# Shaping a nanobody against a Mucorales BTB domain

The target was a potassium channel tetramerisation-type BTB domain-containing protein from Mucorales.

Target sequence: MFETSQSTLGRDTNSLLATMFSGRHPISAESDGSYFIDRDPSHFRLVLNYLRDLRIPPTVLQDVKIRQELLQEAKYYRIDGLINILQ

Starting nanobody, numbered sequentially along the chain: QVQLVESGGGLVQAGGSLRLSCTASGRDVDLELSAWFRQAPGKEREFLATVFFSNGHTYYMDSVKGRFTISRDKGKNTVYLQMDSLKPEDTAVYYCTALDEEGISIAYWGQGTQVTVSS

Predicted complex (target, then binder):
Amino acid sequence: MFETSQSTLGRDTNSLLATMFSGRHPISAESDGSYFIDRDPSHFRLVLNYLRDLRIPPTVLQDVKIRQELLQEAKYYRIDGLINILQ
Amino acid sequence: QVQLVESGGGLVQAGGSLRLSCTASGRDVDLELSAWFRQAPGKEREFLATVFFSNGHTYYMDSVKGRFTISRDKGKNTVYLQMDSLKPEDTAVYYCTALDEEGISIAYWGQGTQVTVSS
Repeated sequence: MFETSQSTLGRDTNSLLATMFSGRHPISAESDGSYFIDRDPSHFRLVLNYLRDLRIPPTVLQDVKIRQELLQEAKYYRIDGLINILQ
Repeated sequence: QVQLVESGGGLVQAGGSLRLSCTASGRDVDLELSAWFRQAPGKEREFLATVFFSNGHTYYMDSVKGRFTISRDKGKNTVYLQMDSLKPEDTAVYYCTALDEEGISIAYWGQGTQVTVSS
């Protein structure tokens, strides 16, 4: 259902951004308003691609190691839609 | 170094409209996604809407769907929030956020713009 997917993606985007600016894995705000994300950038790219397209490439889903690593990132950011897909 | 600058906030009567703008300064900045949040006094920050710069896909929370429209201008590294049918409960500081396309990903926040909706 498209409406449900839009709502899920909005909440997933909110969870990503909230985690980046929370105290759980602190990214100190600099005076210029920028924040550095101290996580594996290849996994972060996969998260962004999911949020953009609301899907995961089959090559990622079929690779057990990449899938499990991405699941750990989804749990770190509390991105429920992504967790549900990867479990 | 990139800064996000919000503008377009102000005082408006209920039922009115405002258009917020958020511009990333820097010629080499390619934004991947941008989003609007708001925070009313005494409340937690609330996600509203997001847009991806590459394909223009947008997503809205139910609280603003149908009243607010997010859009972007890739050439200007600018995201907009058109707010229609404003209600007093929309009163808040509105924040723009953005993620850079470059992967390791630097997240940016604006300083916020005040929107006040009077009855």

Every structure here, and every gain, loss or tie, came from computation rather than measurement.

## 1. S105I

We begin in the binder's CDR3, where S105I ranked better than the starting design. The serine had only grazed the target's Y35 and I37. Isoleucine made a backbone-to-backbone hydrogen bond with I37 and nestled against I37, P41 and F44. Covering that hydrophobic patch probably outweighed losses elsewhere, including the salt bridge from binder E32 to target R45. This variant became the incumbent, the design to beat.

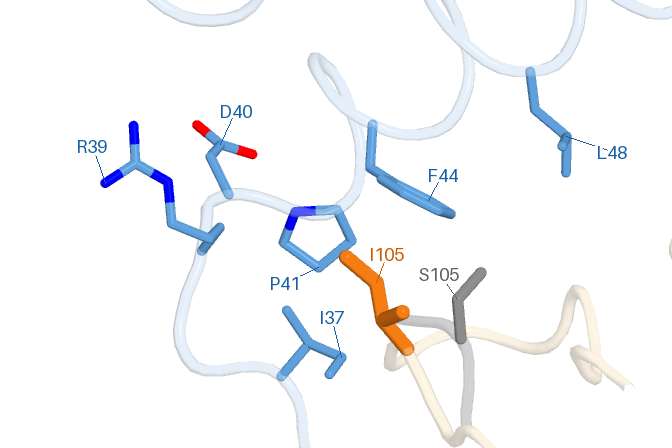
S105I, with the old side chain in gray, the new one in orange, and target residues including I37, P41 and F44 in blue. Dashes in these pictures mark polar contacts in a single prediction; the text goes by what most predictions agree on, which may be fewer bonds.

## 2. H57R and E101V

Pairing H57R in CDR2 with E101V in CDR3 ranked better, and both were carried forward. Arginine kept histidine's contact with target L54 and its hydrogen bond to the R52 backbone, while also lying against R52. Valine traded glutamate's salt bridge with R52 for contact with target F44 and a backbone hydrogen bond to target R45. Binder E32 regained its bridge to R45. Either substitution could have driven the gain.

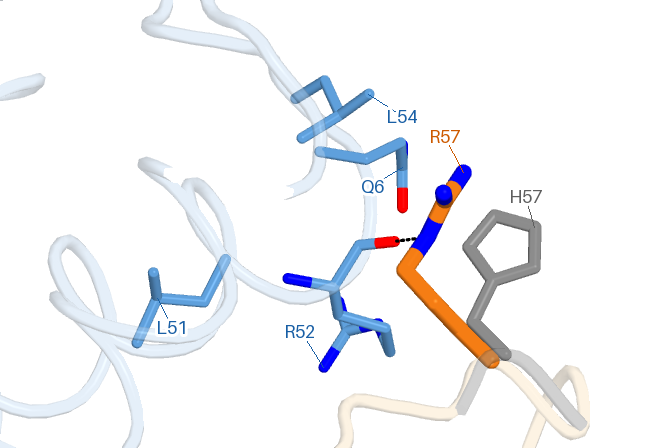
H57R beside target residues Q6, L51, R52 and L54.

## 3. G103R and A107L

With G103R and A107L, both in CDR3, the variant ranked far better and became the incumbent. Why? The contacts said little. Position 103 skimmed target P41 before and after, and position 107 kept its contact with F21 and its backbone pairing with Y35. Leucine may have filled that nonpolar space more fully, but neither substitution was tested alone.

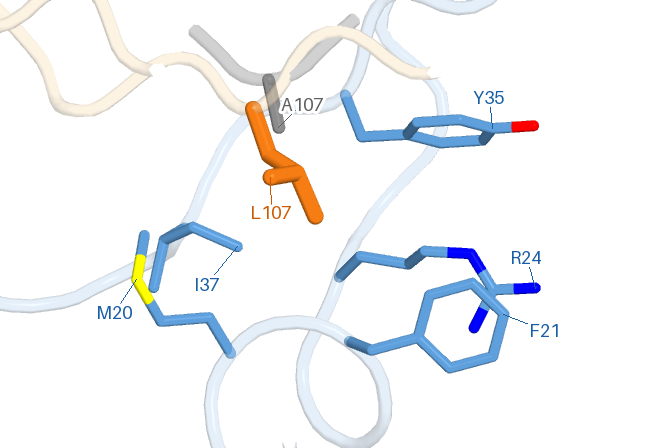
A107L among target residues M20, F21, Y35 and I37.

## 4. L33W and Y108A

Next came L33W in CDR1 with Y108A in CDR3, which ranked far worse. Tryptophan reached target L48 as well as leucine's partner L17, while alanine gave up most of tyrosine's contact with target S34. Binder N55 also lost its hydrogen bond to the target's R52 backbone. Crowding at one position or lost surface at the other might have been responsible.

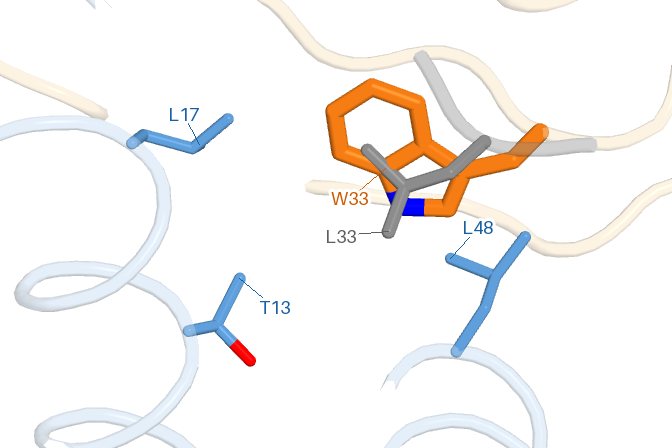
L33W near target residues T13, L17 and L48.

## 5. N55Y and V101I

Combining N55Y in CDR2 with V101I in CDR3 also ranked far worse. Tyrosine stayed against target R52 but lacked asparagine's hydrogen bond to its backbone. Isoleucine kept the backbone bond to target R45, yet left P41 and F44 for L48. Both side chains had grown, and either may have disturbed a close fit.

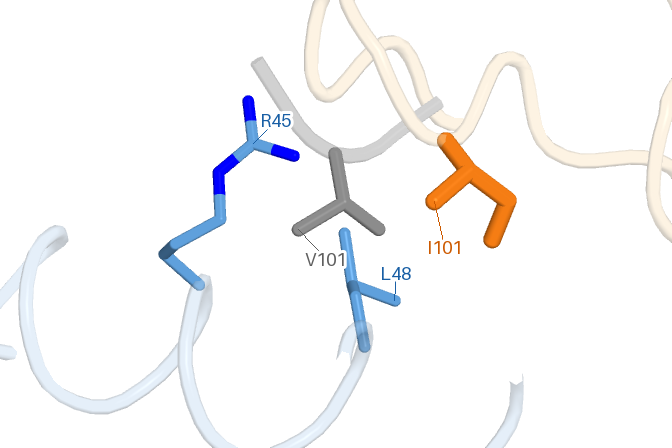
V101I with target R45 and L48, the old binder laid onto the new pose.

## 6. L99V

On its own, the CDR3 substitution L99V ranked better and gave us a new incumbent. Leucine had touched target L17, M20 and F44, whereas valine touched only M20 and F44. Notice that the gain came with less contact. Perhaps a compact hydrophobic side chain sat more comfortably there.

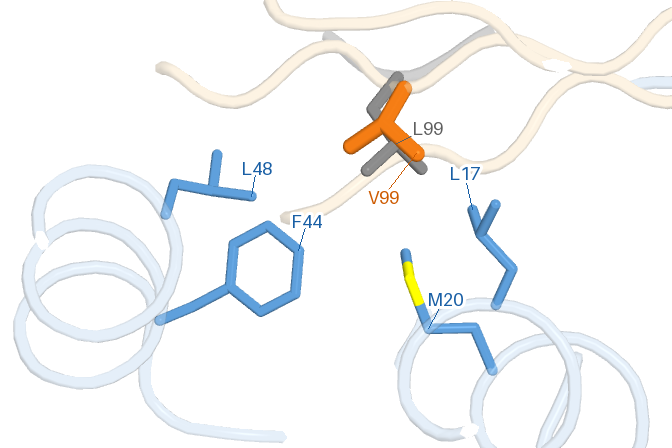
L99V among target residues L17, M20, F44 and L48.

## 7. T50E

The variant carrying T50E in CDR2 ranked far worse. Threonine had rested against target T13, but glutamate yielded no reliable model of the complex, so its contacts were unknown. A longer, charged side chain may have been hard to accommodate in that space.

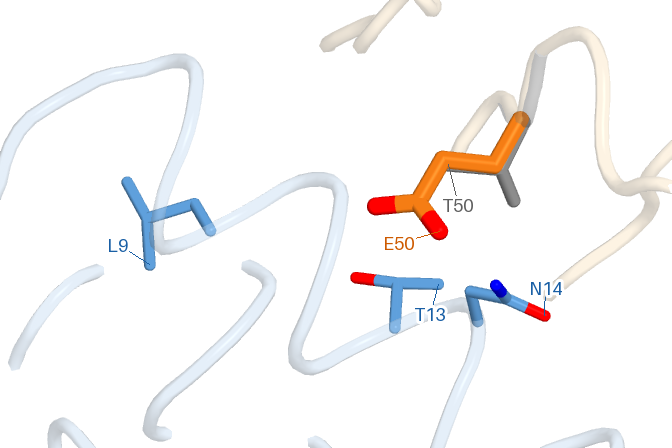
T50E near target L9, T13 and N14, the variant laid onto the earlier design's pose.

## 8. N55D and R57L

Two CDR2 substitutions, N55D and R57L, together ranked far worse. Aspartate turned asparagine's simple contact with target R52 into a salt bridge, but binder E32 lost its own bridge to that arginine. Leucine still touched R52, while giving up the hydrogen bond to its backbone and the contact with L54. The new charge pair may merely have replaced an existing one.

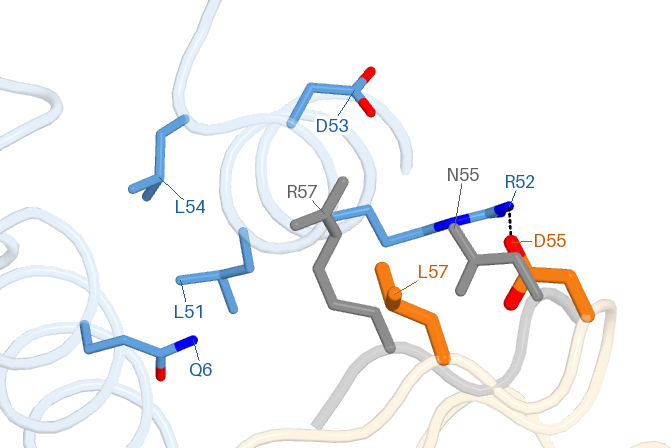
R57L and N55D around target residues L51, R52, D53 and L54.

## 9. L107I

Now consider L107I in CDR3: a mere change of isomer, and it ranked far worse. Isoleucine retained leucine's contacts with target M20 and F21 and the backbone pairing with Y35, and added packing against Y35 and I37. Elsewhere, binder V2 lost its backbone bond to target S34, and binder E32 its bridge to R52. Branching nearer the backbone may have subtly unsettled the fit.

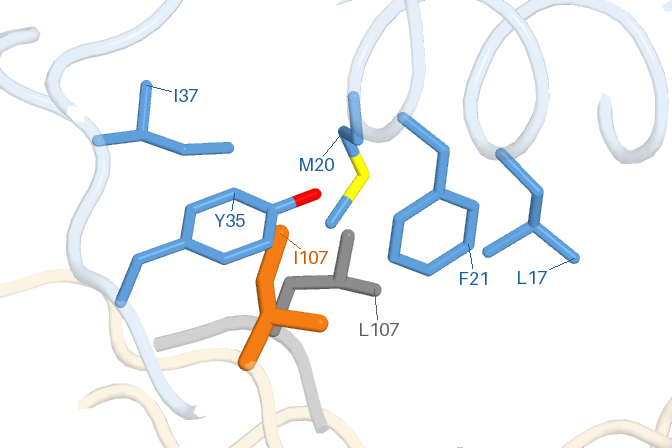
L107I among target residues M20, F21, Y35 and I37.

## 10. S54G and I104R

S54G in CDR2 plus I104R in CDR3 ranked worse than the incumbent. Serine had brushed target R52, and glycine made no lasting contact. Arginine settled against target F36, which isoleucine had only skirted. Binder V2 again lost its bond to S34. Glycine might have loosened its loop, but the contacts offered no clear cause.

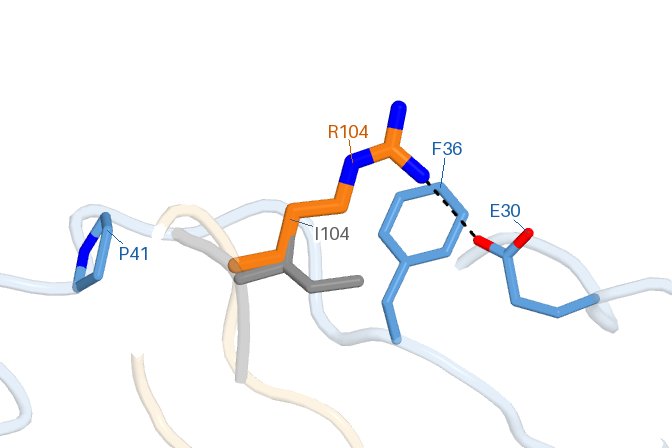
I104R near target residues E30, F36 and P41.

## 11. L33Q and T58V

When L33Q in CDR1 joined T58V in CDR2, the result ranked far worse. Glutamine, like leucine, made only glancing contact around target T13, and valine lost threonine's faint touch on Q6. Such small local changes did not explain the drop, although farther away binder E32 lost its bridge to target R52 and binder R57 no longer lay against that residue.

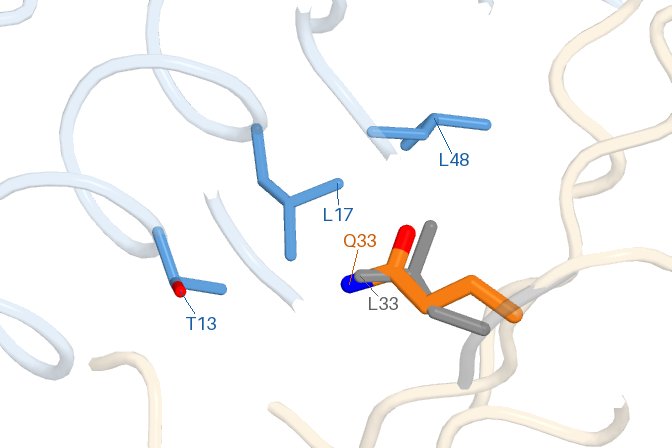
L33Q near target residues T13, L17 and L48.

## 12. I105S and Y108L

Back in CDR3, I105S with Y108L ranked far worse. Serine preserved the backbone pairing with target I37 but surrendered isoleucine's packing against I37, R39, P41 and F44. Leucine touched target S34, as tyrosine had. Given the first variant, the uncovered patch was the likelier cause, though Y108L could have contributed.

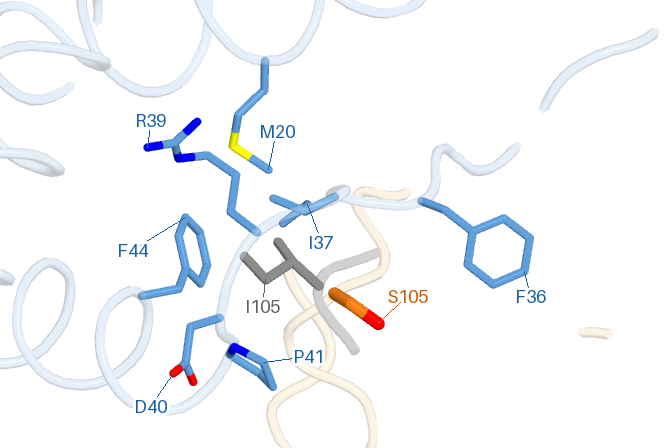
I105S beside target residues I37, R39, P41 and F44.

## 13. R103H and L107D

The CDR3 pair R103H and L107D ranked far worse as well. Histidine lost arginine's marginal contact with target P41. Aspartate stayed near target F21 and made a backbone hydrogen bond to R24, but leucine's contact with M20 and pairing with Y35 disappeared. A carboxylate plausibly suited this nonpolar surface poorly, although its effect was not isolated.

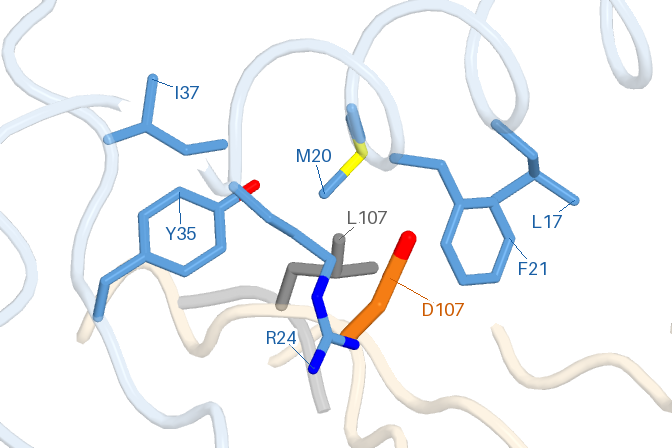
L107D among target residues M20, F21, R24 and Y35.

## 14. L33V

L33V in CDR1 ranked about the same, so the incumbent stayed. Leucine had lightly touched target T13 and L48, and valine just reached L48. The position apparently contributed little directly and tolerated a smaller hydrophobic residue.

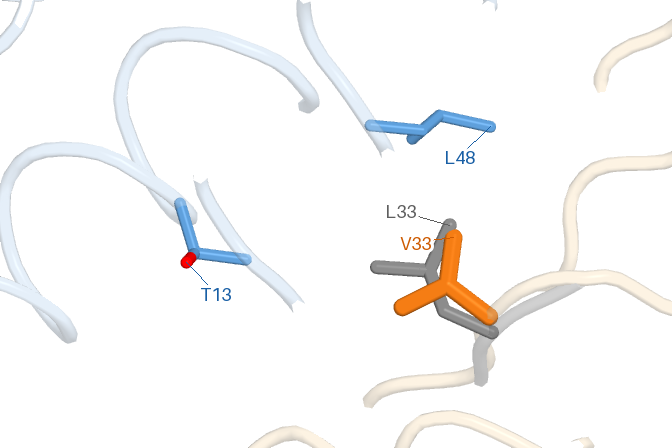
L33V near target residues T13 and L48.

## 15. V101I and I105P

Putting V101I and I105P into CDR3 gave a variant that ranked far worse. Isoleucine at 101 kept its backbone bond to target R45 and leaned on that residue, abandoning P41 and F44. Proline still touched target I37 and F44 but lost the backbone pairing with I37. Remember that proline has no amide hydrogen to donate, which probably explains that missing bond.

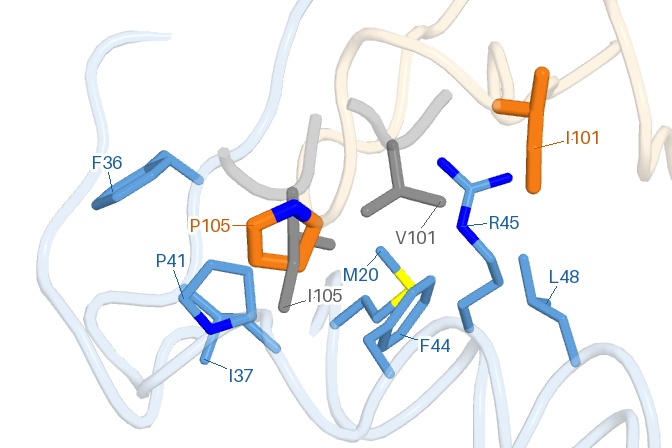
I105P and V101I with target residues I37, P41, F44 and R45.

## 16. T50Q and N55Q

With glutamines at two CDR2 positions, T50Q and N55Q, the design ranked far worse. Q50 added a hydrogen bond to threonine's former partner, target T13, and Q55 touched target R52 as asparagine had. However, binder E32 lost its bridge to R52, and binder R57 left target L54. The longer side chains may have displaced their neighbours.

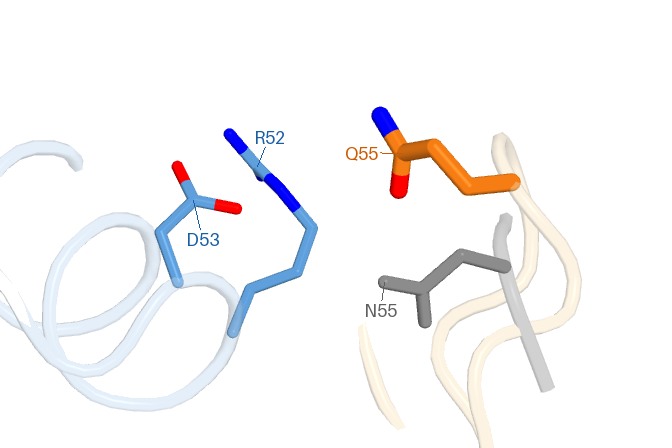
N55Q beside target residues R52 and D53.

## 17. N55Y and R57Y

The CDR2 combination of N55Y and R57Y ranked far worse. Where asparagine had simply touched target R52, Y55 also reached L51 and hydrogen-bonded to the L48 and R52 backbones. Y57 left arginine's partners, target R52 and L54, for L9, G10 and T13. The binder shifted, and its E32 lost target R45 and L48. The new contacts seemingly came at the expense of the established arrangement.

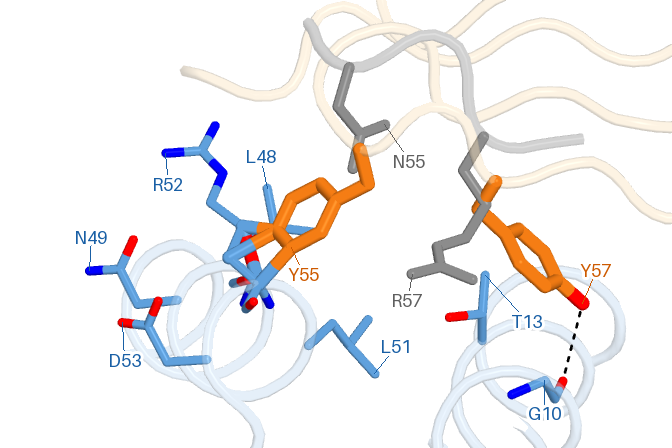
R57Y and N55Y with target G10, T13, L48, L51 and R52, the old binder laid onto the new pose.

## 18. N55A and V99Y

N55A in CDR2 alongside V99Y in CDR3 ranked far worse. Alanine retained little of asparagine's contact with target R52. Tyrosine lost valine's hold on target M20 and F44 without finding a stable partner, and the binder moved on the target. Too much bulk at 99 would agree with the earlier gain from L99V, though N55A may have shared responsibility.

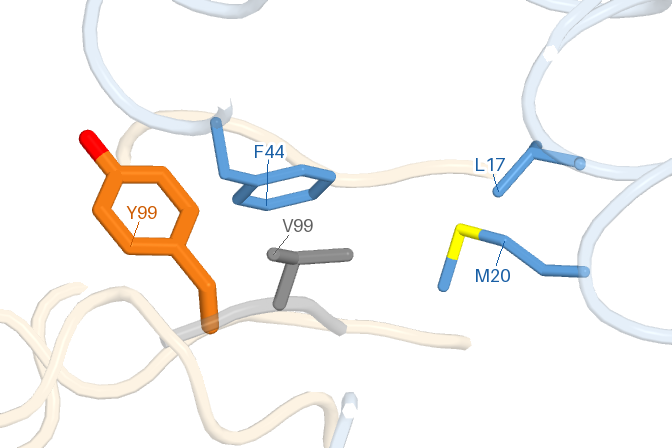
V99Y near target residues L17, M20 and F44.

## What this target wants from a binder

The best design was the sixth variant, carrying H57R, L99V, E101V, G103R, S105I and A107L. It ranked far better than the start, and its interface was modelled with confidence.

Final sequence: QVQLVESGGGLVQAGGSLRLSCTASGRDVDLELSAWFRQAPGKEREFLATVFFSNGRTYYMDSVKGRFTISRDKGKNTVYLQMDSLKPEDTAVYYCTAVDVERIIILYWGQGTQVTVSS

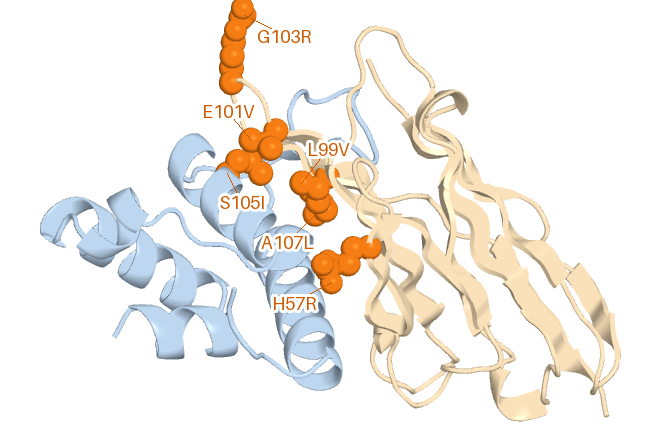
The final complex, with the target in pale blue, the binder in pale orange, and side chains that differ from the start as orange spheres.

So what did the predictions favor? Chiefly, a CDR3 with well-fitted aliphatic side chains over the target's M20, F21, I37, P41 and F44. The clearest preferences, from single substitutions, were valine over leucine at binder position 99, isoleucine over serine at 105, and leucine over isoleucine at 107. V101 covered the same surface, while the backbones of binder I105, L107 and W109 paired with target I37, Y35 and G33.

Nearby, the favored design used an acidic binder residue, E32, to bridge target R45 and R52. Binder F52, N55 and R57 gathered around R52, Y59 lay against target Q6, L9 and G10, and the small T50 met target T13. Every variant that replaced N55 ranked far worse, although each carried another substitution.

The predictions argued against glutamate at binder position 50 and, less certainly because they came in pairs, against extra bulk at 99 or 101, proline at 105 and a negative charge at 107. Throughout, they appeared to favor side chains that fitted without disturbing the surrounding interface over those that simply added contacts.